# Designing a minibinder for a Dyadobacter nuclear transport factor 2 family protein

The target is a nuclear transport factor 2 family protein from Dyadobacter.

Target sequence: MEQDEKMIEELLNAYSTALNNSDSAAIAALYVQDGCFMPDGLPTIKGADEILASAGKFFERQTVQAGYSILNVVVDQNFGIVDCVATFAIKNFAGHTTSKKTRDLFVLKRQAGSWKIARYIFNTF

Starting binder sequence: ENYEEMTKEELKEAIDEMEDEADRAMARSEELRENGEDPEEAERLNDRAFGILLIVFYLYPLLQ

Co-folded model of the target and the binder:
């Protein structure tokens, strides 16, 4: 695995770890400042600060277990694209769970020597 | 559907109602699966709850 591909794999591992630990600050830190999160069927959540606010409130009442399986990584200088599938399980305080398999796409940007998320979109299937 | 026109108190109430609906859907889906009954309805309820919780995630920034 080339160095950039290894770093990108580490980024996705950091993202899933942050989700699994309910760490909204860690999630937001993985985005560029004007990064976008595009959940299935909903308007774009734009900005690391807005992502932080959504995740922070969400984790007060739910937990998430997430796993990513990378299908393809493409790197062109300062941009990267990752195709993956994910499994998400959301558990509420009553202990009930909803889970889905998703198709996920990350658009990544190299910033100050590290990879960050510029756009993240998924759909359920 | 017109979340942008709601007061913050109305929005908070709508979010609480959605979370309650998702809870009921998840609980019923799990019950059906445990009983081996109606797998299509169990899946529909699971998908409904997942979709509701994505909406809740989107709505939280509007409370701030």
């Amino acid at each position: 695995m080339e160095q950039d591909e290894k770093m990108i794999e580490e980024l996705l591992n950091a993202y899933s770890t942050a989700l699994n630990n309910s760490d909204s600050a860690a999630i937001a830190a993985l985005y560029v400042q004007d990064g976008c999160f595009m959940p299935d069927g909903l308007p774009t959540i734009k900005g690391a600060d807005e992502i932080l606010a959504s995740a922070g409130k969400f984790f007060e009442r739910q937990t998430v277990q997430a796993g990513y399986s990378i299908l393809n990584v493409v790197v062109d200088q300062n941009f990267g694209i990752v195709d993956c599938v994910a499994t998400f399980a959301i558990k509420n305080f009553a202990g009930h769970t909803t889970s889905k398999k998703t198709r996920d796409l990350f658009v990544l940007k190299r910033q100050a020597g590290s990879w960050k998320i510029a756009r993240y979109i998924f759909n359920t299937f | 559907e017109n979340y942008e026109e709601m007061t913050k108190e109305e929005l908070k109430e709508a979010i609480d109602e959605m979370e309650d609906e998702a809870d009921r859907a998840m609980a019923r889906s799990e019950e059906l699966r445990e009983n081996g009954e109606d797998p299509e309805e169990a899946e529909r309820l699971n998908d409904r709850a997942f979709g509701i919780l994505l909406i809740v995630f989107y709505l939280y920034p509007l409370l701030q």

Every structure and binding outcome here comes from computation, not experiment.

## Glu19→Arg and Asp23→Pro

In the binder's first helix, Glu19 forms a salt bridge with target Arg61 and a hydrogen bond with target Gln62, while Asp23 hydrogen-bonds to target Asn92. What happens when they become arginine and proline?

Prediction: The variant is predicted to bind far worse, with no reliable placement on the target. Arginine may repel target Arg61 and proline may disrupt the helix, but their effects cannot be separated. The starting design remains the incumbent, the best design so far.

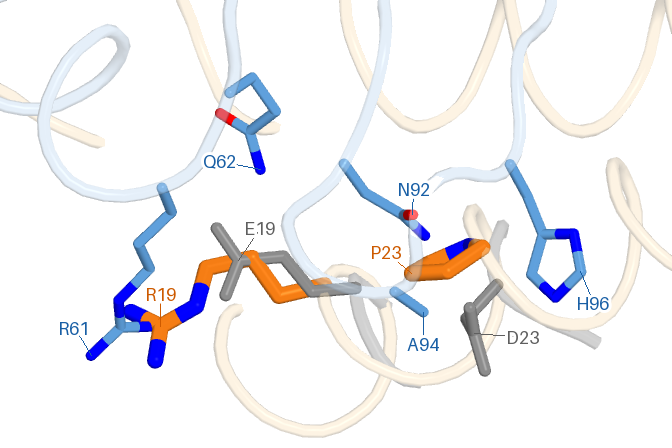
Glu19→Arg and Asp23→Pro are overlaid on the earlier pose near target Arg61, Gln62 and Asn92, with old side chains gray, new ones orange and target residues blue. Dashes in these pictures mark polar contacts in a single prediction; some don't hold up in repeat predictions, and the text doesn't count them.

## Ile55→Thr

Ile55, in the binder's second helix, rests against target Leu42. How does a smaller, more polar threonine fare?

Prediction: The modelled interface improves, and this variant becomes the incumbent. Thr55 still touches target Leu42, so the contacts do not explain the gain.

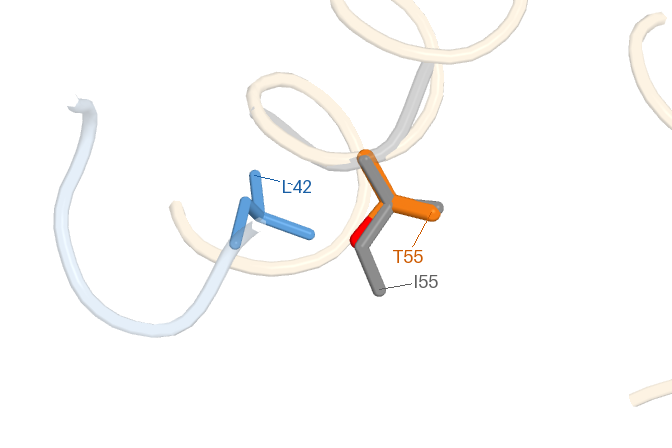
Ile55→Thr is shown beside target Leu42.

## Ala27→Leu and Leu53→Glu

Binder Ala27 touches target His96, and binder Leu53, in the second helix, lies against target Phe58 and Ile90. What follows from enlarging the first and giving the second a charge?

Prediction: Binding is predicted to be weaker, so the incumbent stays. Both positions keep their partners, and Glu53 adds a hydrogen bond to target Gln62. That bond may not repay the cost of placing a carboxylate against hydrophobic side chains, though this variant alone cannot assign blame.

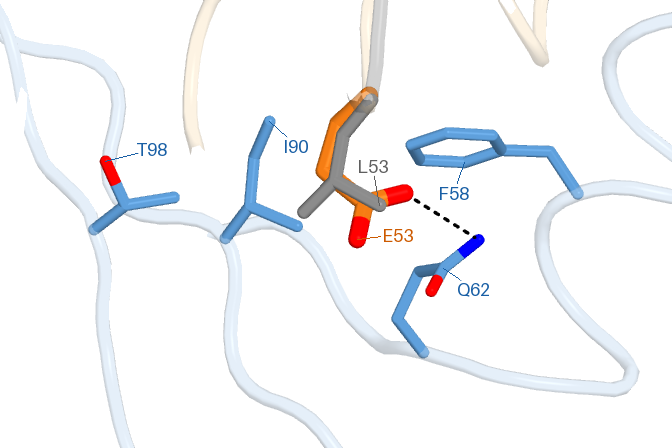
Leu53→Glu is shown with target Phe58, Gln62, Ile90 and Thr98.

## Tyr58→Phe

Binder Tyr58 sits against target Pro43 and Ile45. Does removing its hydroxyl matter?

Prediction: The modelled interface is about as good as before, and the incumbent keeps its tyrosine. The phenylalanine retains target Pro43 but loses Ile45, suggesting that the hydroxyl contributes little.

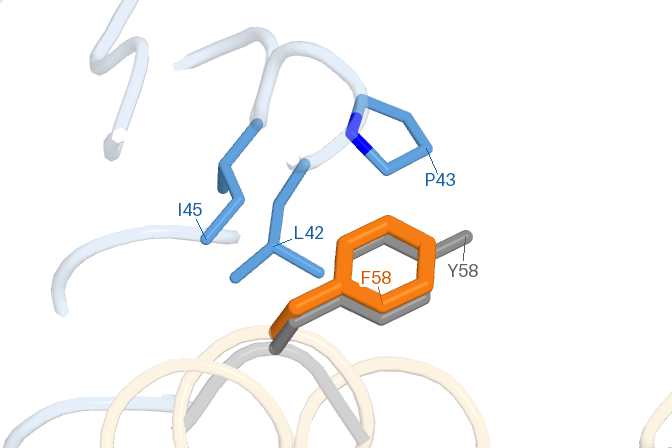
Tyr58→Phe is shown near target Leu42, Pro43 and Ile45.

## Met26→Thr

From the first helix, binder Met26 lies across Asn92, His96, Thr97 and Thr98 on the target's strands. What does a short, branched threonine do here?

Prediction: The modelled interface deteriorates sharply, and the change is dropped. Thr26 misses target Asn92. Hydrogen bonds also disappear between binder Glu19 and target Gln62, and between the backbone of binder Phe50 and target Thr98. Methionine's long, flexible side chain probably fills a space that threonine cannot.

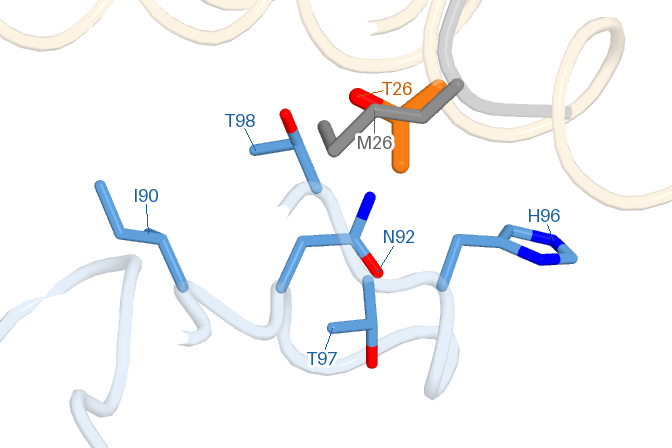
Met26→Thr is shown with target Asn92, His96, Thr97 and Thr98.

## Leu53→Tyr

Binder Leu53 contacts target Phe58 and Ile90. How does an aromatic ring fare in its place?

Prediction: This variant is predicted to bind worse, so leucine stays. Tyr53 keeps the old partners and also reaches target Gln62 and Thr98, but binder Phe50 loses its backbone hydrogen bond to that threonine. The site seems to suit leucine's size and shape, and touching more residues need not mean fitting better.

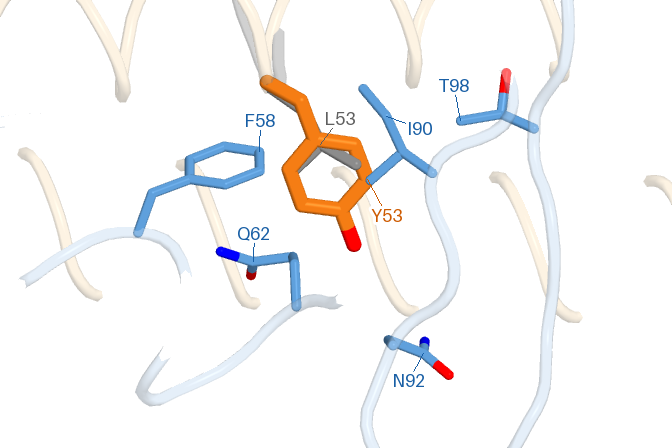
Leu53→Tyr is shown among target Phe58, Gln62, Ile90 and Thr98.

## Asp23→Val

Binder Asp23 makes a hydrogen bond to target Asn92. What if nonpolar valine replaces it?

Prediction: The variant is predicted to bind more weakly and is set aside. Val23 touches target Asn92 and Phe93 but has no side-chain group for hydrogen bonding. This position may need a polar partner for the target, and valine is also a poor helix former.

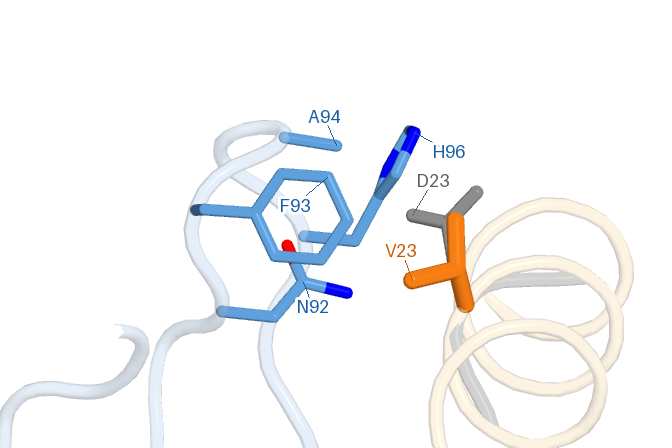
Asp23→Val is shown beside target Asn92 and Phe93.

## Met26→Asn

Binder Met26 spans target Asn92, His96, Thr97 and Thr98. Can the amide of asparagine serve these polar neighbors?

Prediction: Binding is predicted to be far weaker, and the incumbent keeps methionine. Asn26 touches only target Thr98, while binder Phe50 loses its backbone hydrogen bond to that residue and its contact with target Ser99. As with threonine, the likely problem is lost reach and nonpolar surface: even polar target residues offer carbon atoms to pack against.

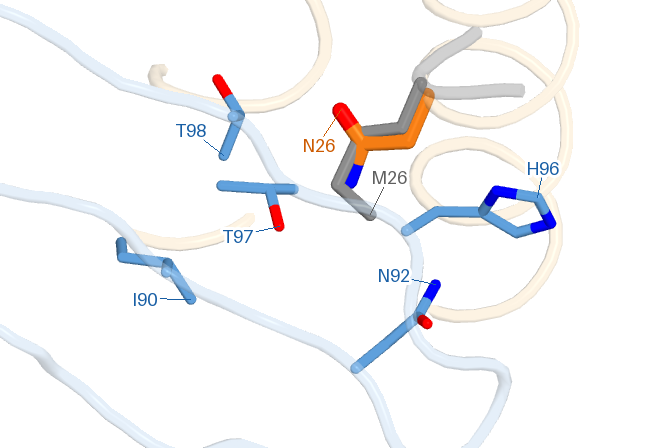
Met26→Asn is shown with target Asn92, His96, Thr97 and Thr98.

## Asp23→Tyr and Ala27→Leu

Binder Asp23 hydrogen-bonds to target Asn92, and Ala27, one helical turn along, touches target His96. What comes of enlarging both?

Prediction: The variant is predicted to bind more tightly, and both changes enter the incumbent. Tyr23 lies against target Arg61 and Asn92 and hydrogen-bonds to target Gln62 and the Arg61 backbone. Leu27 still touches target His96. Elsewhere, binder Asp20 gains a salt bridge with target Arg61, and binder Val56 meets target Phe58. Tyrosine's combination of ring and hydroxyl could explain the gain, but this pair alone cannot show that.

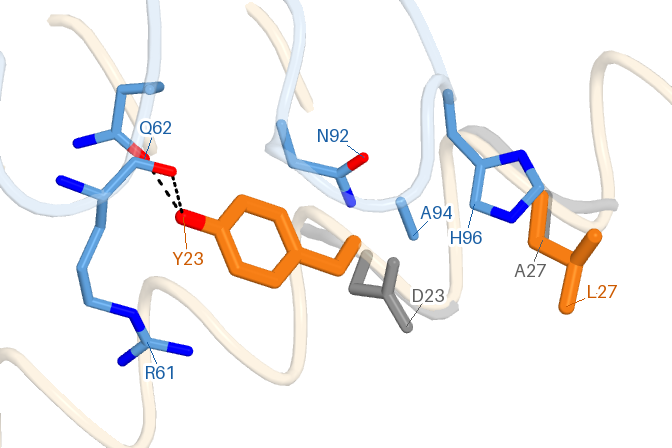
Asp23→Tyr and Ala27→Leu are shown with target Arg61, Gln62, Asn92 and His96.

## Asn46→His and Leu53→Gln

Asn46, in the binder's second helix, hydrogen-bonds to target Thr98 and the backbone of target Ser99. Binder Leu53 meets target Phe58 and Ile90. How do histidine and glutamine fare at these sites?

Prediction: The variant is predicted to bind far worse and finds no dependable pose, so the incumbent stands. Histidine may not reproduce asparagine's bonding geometry, and glutamine brings a polar group to a hydrophobic patch. Either or both could be responsible.

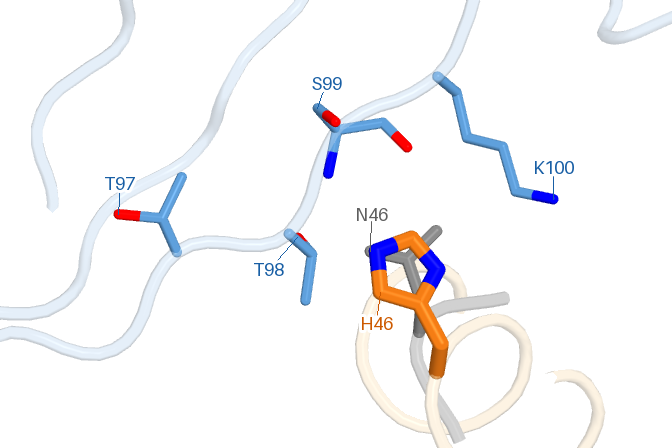
Asn46→His is shown near target Thr97, Thr98, Ser99 and Lys100.

## Leu53→Pro and Phe57→Met

Binder Leu53 touches target Phe58 and Ile90. A turn away, binder Phe57 nestles among target Phe37, Ile45, Ser54, Ala55 and Phe58, with a backbone hydrogen bond to Ser54. What do proline and methionine do here?

Prediction: The modelled interface deteriorates severely, leaving no trustworthy bound arrangement, and neither change is kept. Proline lacks the backbone NH that sustains a helix, and methionine may fill the pocket less well than a flat ring. Their separate costs are unknown.

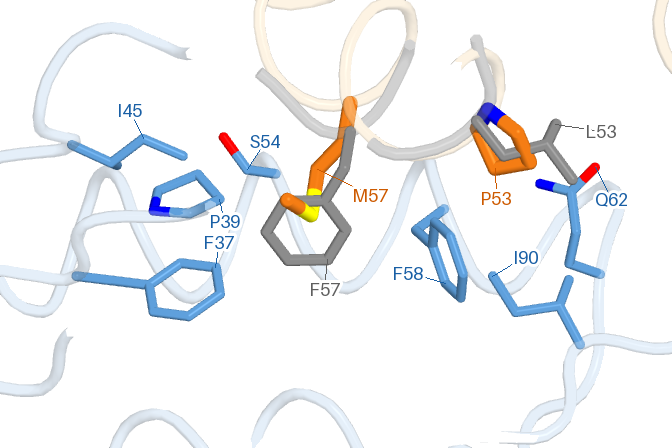
Leu53→Pro and Phe57→Met are shown near target Phe37, Ile45, Ser54, Phe58 and Ile90.

## Leu27→His

Binder Leu27 leans on target His96. Does a polar ring make a difference?

Prediction: Predicted binding is essentially unchanged, so Leu27 stays. His27 touches the same target histidine, suggesting that this position is not particular about chemistry.

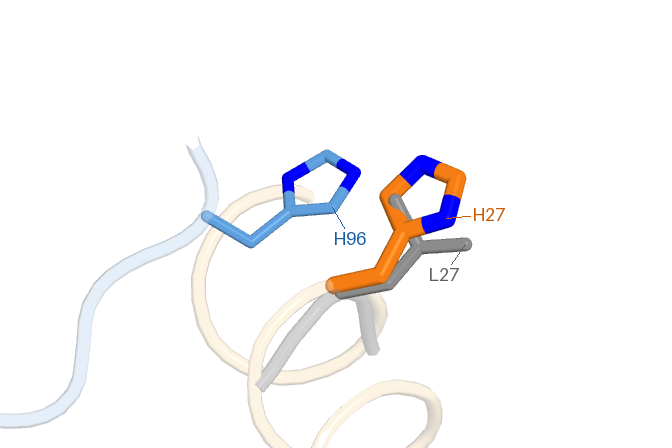
Leu27→His is shown beside target His96.

## Asp16→Lys and Phe50→His

Binder Asp16 forms a salt bridge with target Arg61. Binder Phe50 contacts target Phe88, Ile90, Thr98, Ser99, Lys100 and Thr124, and its backbone hydrogen-bonds to Thr98. What results from a charge reversal together with a smaller, polar ring?

Prediction: This variant is predicted to bind much more weakly and is discarded. Lys16 has no stable target partner, and binder Asp20 and Tyr23 also lose hold of target Arg61. His50 gives up target Phe88, Thr124 and the backbone hydrogen bond. Both charge pairing and hydrophobic packing seem to suffer, so neither change can be singled out.

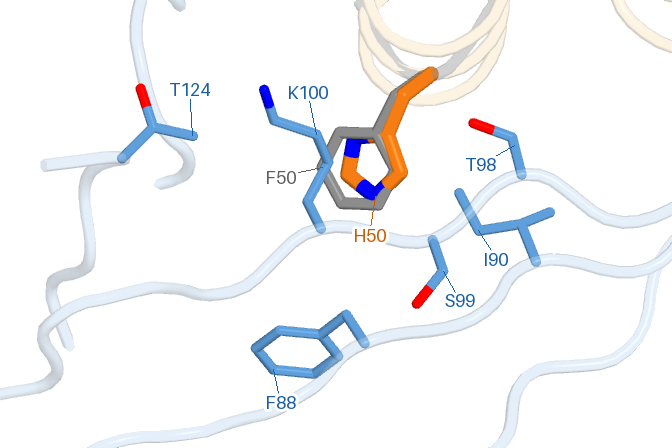
Phe50→His is shown with target Phe88, Ile90, Thr98, Lys100 and Thr124.

## Ala49→Phe

Ala49, in the binder's second helix, touches target Thr98. What happens when its methyl group grows into a phenylalanine side chain?

Prediction: Binding is predicted to be far worse, with no convincing pose, and alanine stays. The helix probably runs too close to the target strand here to admit a ring.

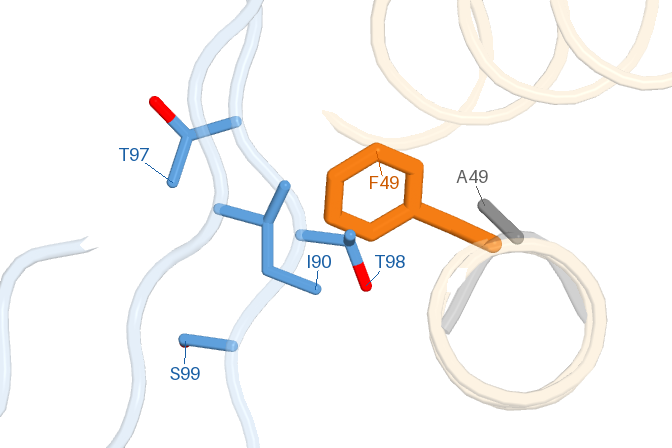
Ala49→Phe is overlaid on the earlier pose near target Ile90, Thr97, Thr98 and Ser99.

## Leu53→Phe and Phe57→Trp

Binder Leu53 lies against target Phe58 and Ile90, while binder Phe57 occupies the pocket lined by target Phe37, Ile45, Ser54, Ala55 and Phe58. How does extra aromatic bulk at both sites fare?

Prediction: The modelled interface deteriorates greatly, and the incumbent holds. Phe53 adds target Gln62 and Thr98, and Trp57 trades target Ile45 for Phe59. Meanwhile, binder Glu19, Asp20 and Tyr23 each lose an interaction with target Arg61. The larger rings may together shift how the binder sits, loosening the first helix's grip.

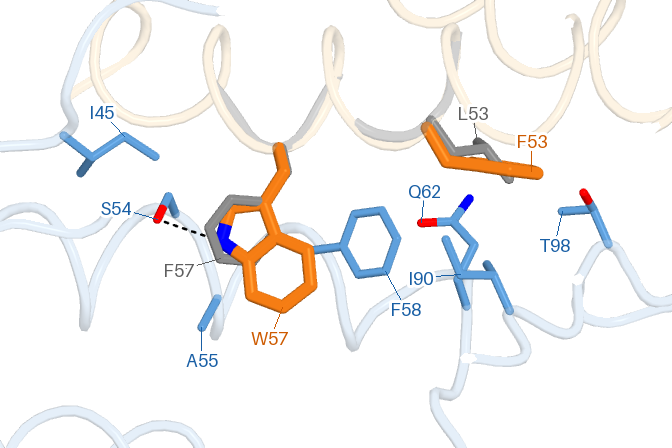
Leu53→Phe and Phe57→Trp are shown among target Ile45, Ser54, Phe58, Gln62 and Ile90.

## Leu27→Ala

Binder Leu27, which arrived alongside Tyr23, touches target His96. What happens when it returns to alanine?

Prediction: The variant is predicted to bind about equally well, and the incumbent retains leucine. Ala27 still reaches target His96. With alanine, leucine and histidine all tolerated, the earlier gain can be credited to Tyr23. Glu53 likewise becomes the likelier cause of the loss when it was paired with Leu27.

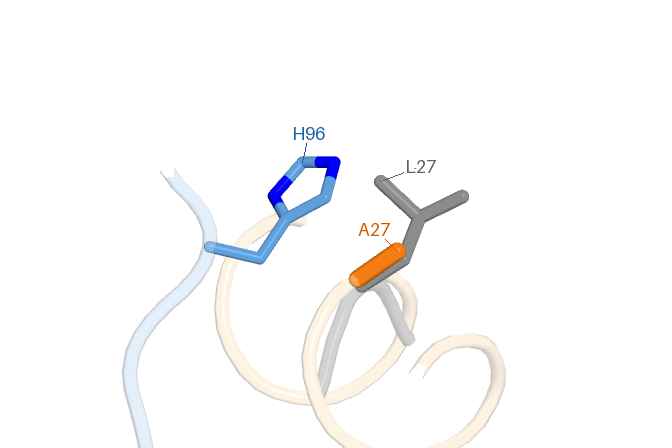
Leu27→Ala is shown beside target His96.

## Asn46→Tyr and Phe50→Arg

Binder Asn46 hydrogen-bonds to target Thr98 and Ser99, and binder Phe50 covers the strand surface that includes target Phe88, Ile90 and Lys100. Can tyrosine and arginine take over these roles?

Prediction: Far weaker binding is predicted, with no settled position on the target, so both changes are dropped. Tyrosine may be too large for asparagine's place, while arginine would put positive charge on a hydrophobic patch beside target Lys100. The pair does not reveal which matters more.

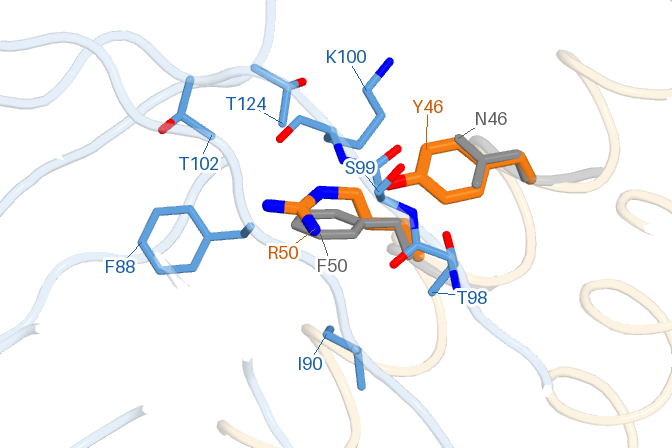
Asn46→Tyr and Phe50→Arg are overlaid on the earlier pose near target Phe88, Ile90, Thr98, Ser99 and Lys100.

## Glu30→Ser

Glu30, in the binder's first helix, rests on target His96 and hydrogen-bonds to it and to the backbone of target Thr97. What does shortening it to serine do?

Prediction: The modelled interface scores about the same, and Glu30 stays. Ser30 makes no lasting target contact. The glutamate's bonds may add little because water can satisfy the same groups.

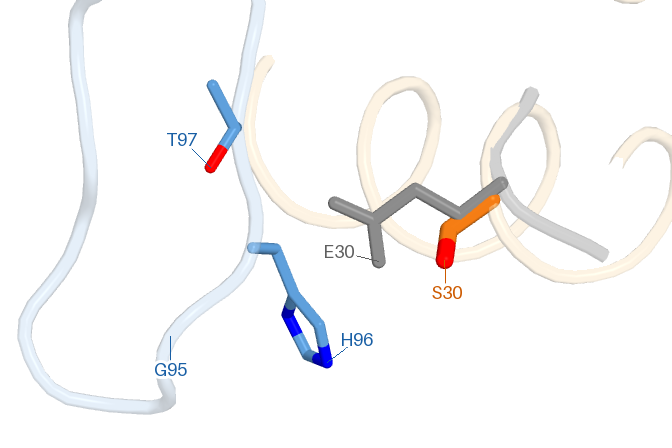
Glu30→Ser is shown near target Gly95, His96 and Thr97.

## Pro61→Ser

Near the end of the second helix, binder Pro61 touches target Ser54. How does serine fare in its place?

Prediction: The variant is predicted to bind better and becomes the incumbent. Ser61 contacts target Ile45 and makes a backbone hydrogen bond with target Ser54, which binder Tyr60 now also touches. Removing proline's ring frees a backbone NH and may let the helix end settle against the target.

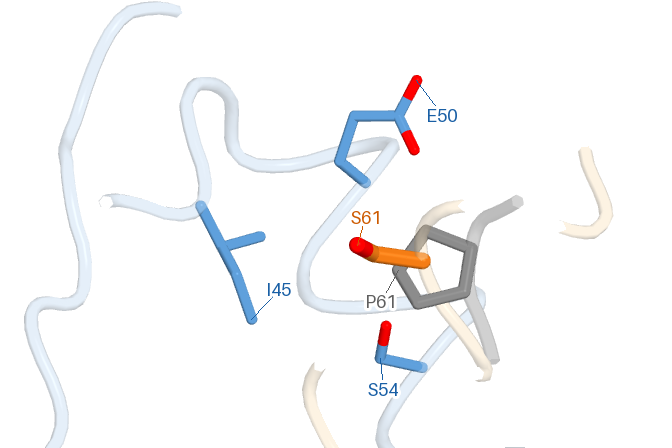
Pro61→Ser is shown with target Ile45, Glu50 and Ser54.

## What this target wants from a binder

The best design overall carries Asp23→Tyr, Ala27→Leu, Ile55→Thr and Pro61→Ser. It is predicted to bind far better than the starting design, and its interface is modelled with confidence.

Final binder sequence: ENYEEMTKEELKEAIDEMEDEAYRAMLRSEELRENGEDPEEAERLNDRAFGILLTVFYLYSLLQ

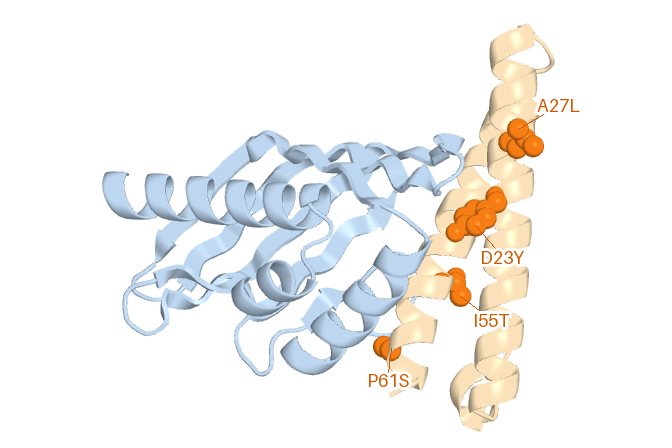
The final complex shows the target in pale blue and the binder in pale orange, with side chains that differ from the start as orange spheres.

On the binder's second helix, the predictions favor a closely fitted hydrophobic face: Phe50 against target Phe88 and Ile90, Leu53 against target Phe58 and Ile90, and Phe57 in the pocket by target Phe37 and Ile45. They also favor a small residue at binder position 49 and Asn46 bonding to target Thr98 and Ser99. Positions 46, 50 and 57 were changed only in pairs, so their individual needs are less certain. Further along, the predictions prefer Thr55 to isoleucine and Ser61 to proline.

On the first helix, they favor long, nonpolar Met26 across the target's strands and Tyr23, which both packs and hydrogen-bonds around target Arg61, Gln62 and Asn92. Acidic Asp16, Glu19 and Asp20 complement target Arg61, though none was tested alone. Binder positions 27, 30 and 58 tolerate the changes tried.

The predictions argue against short polar residues at binder position 26, valine at 23, and extra bulk at 49 or 53. Paired changes also caution against polar or charged groups on the hydrophobic face, positive charge facing target Arg61, and proline in the middle of either helix.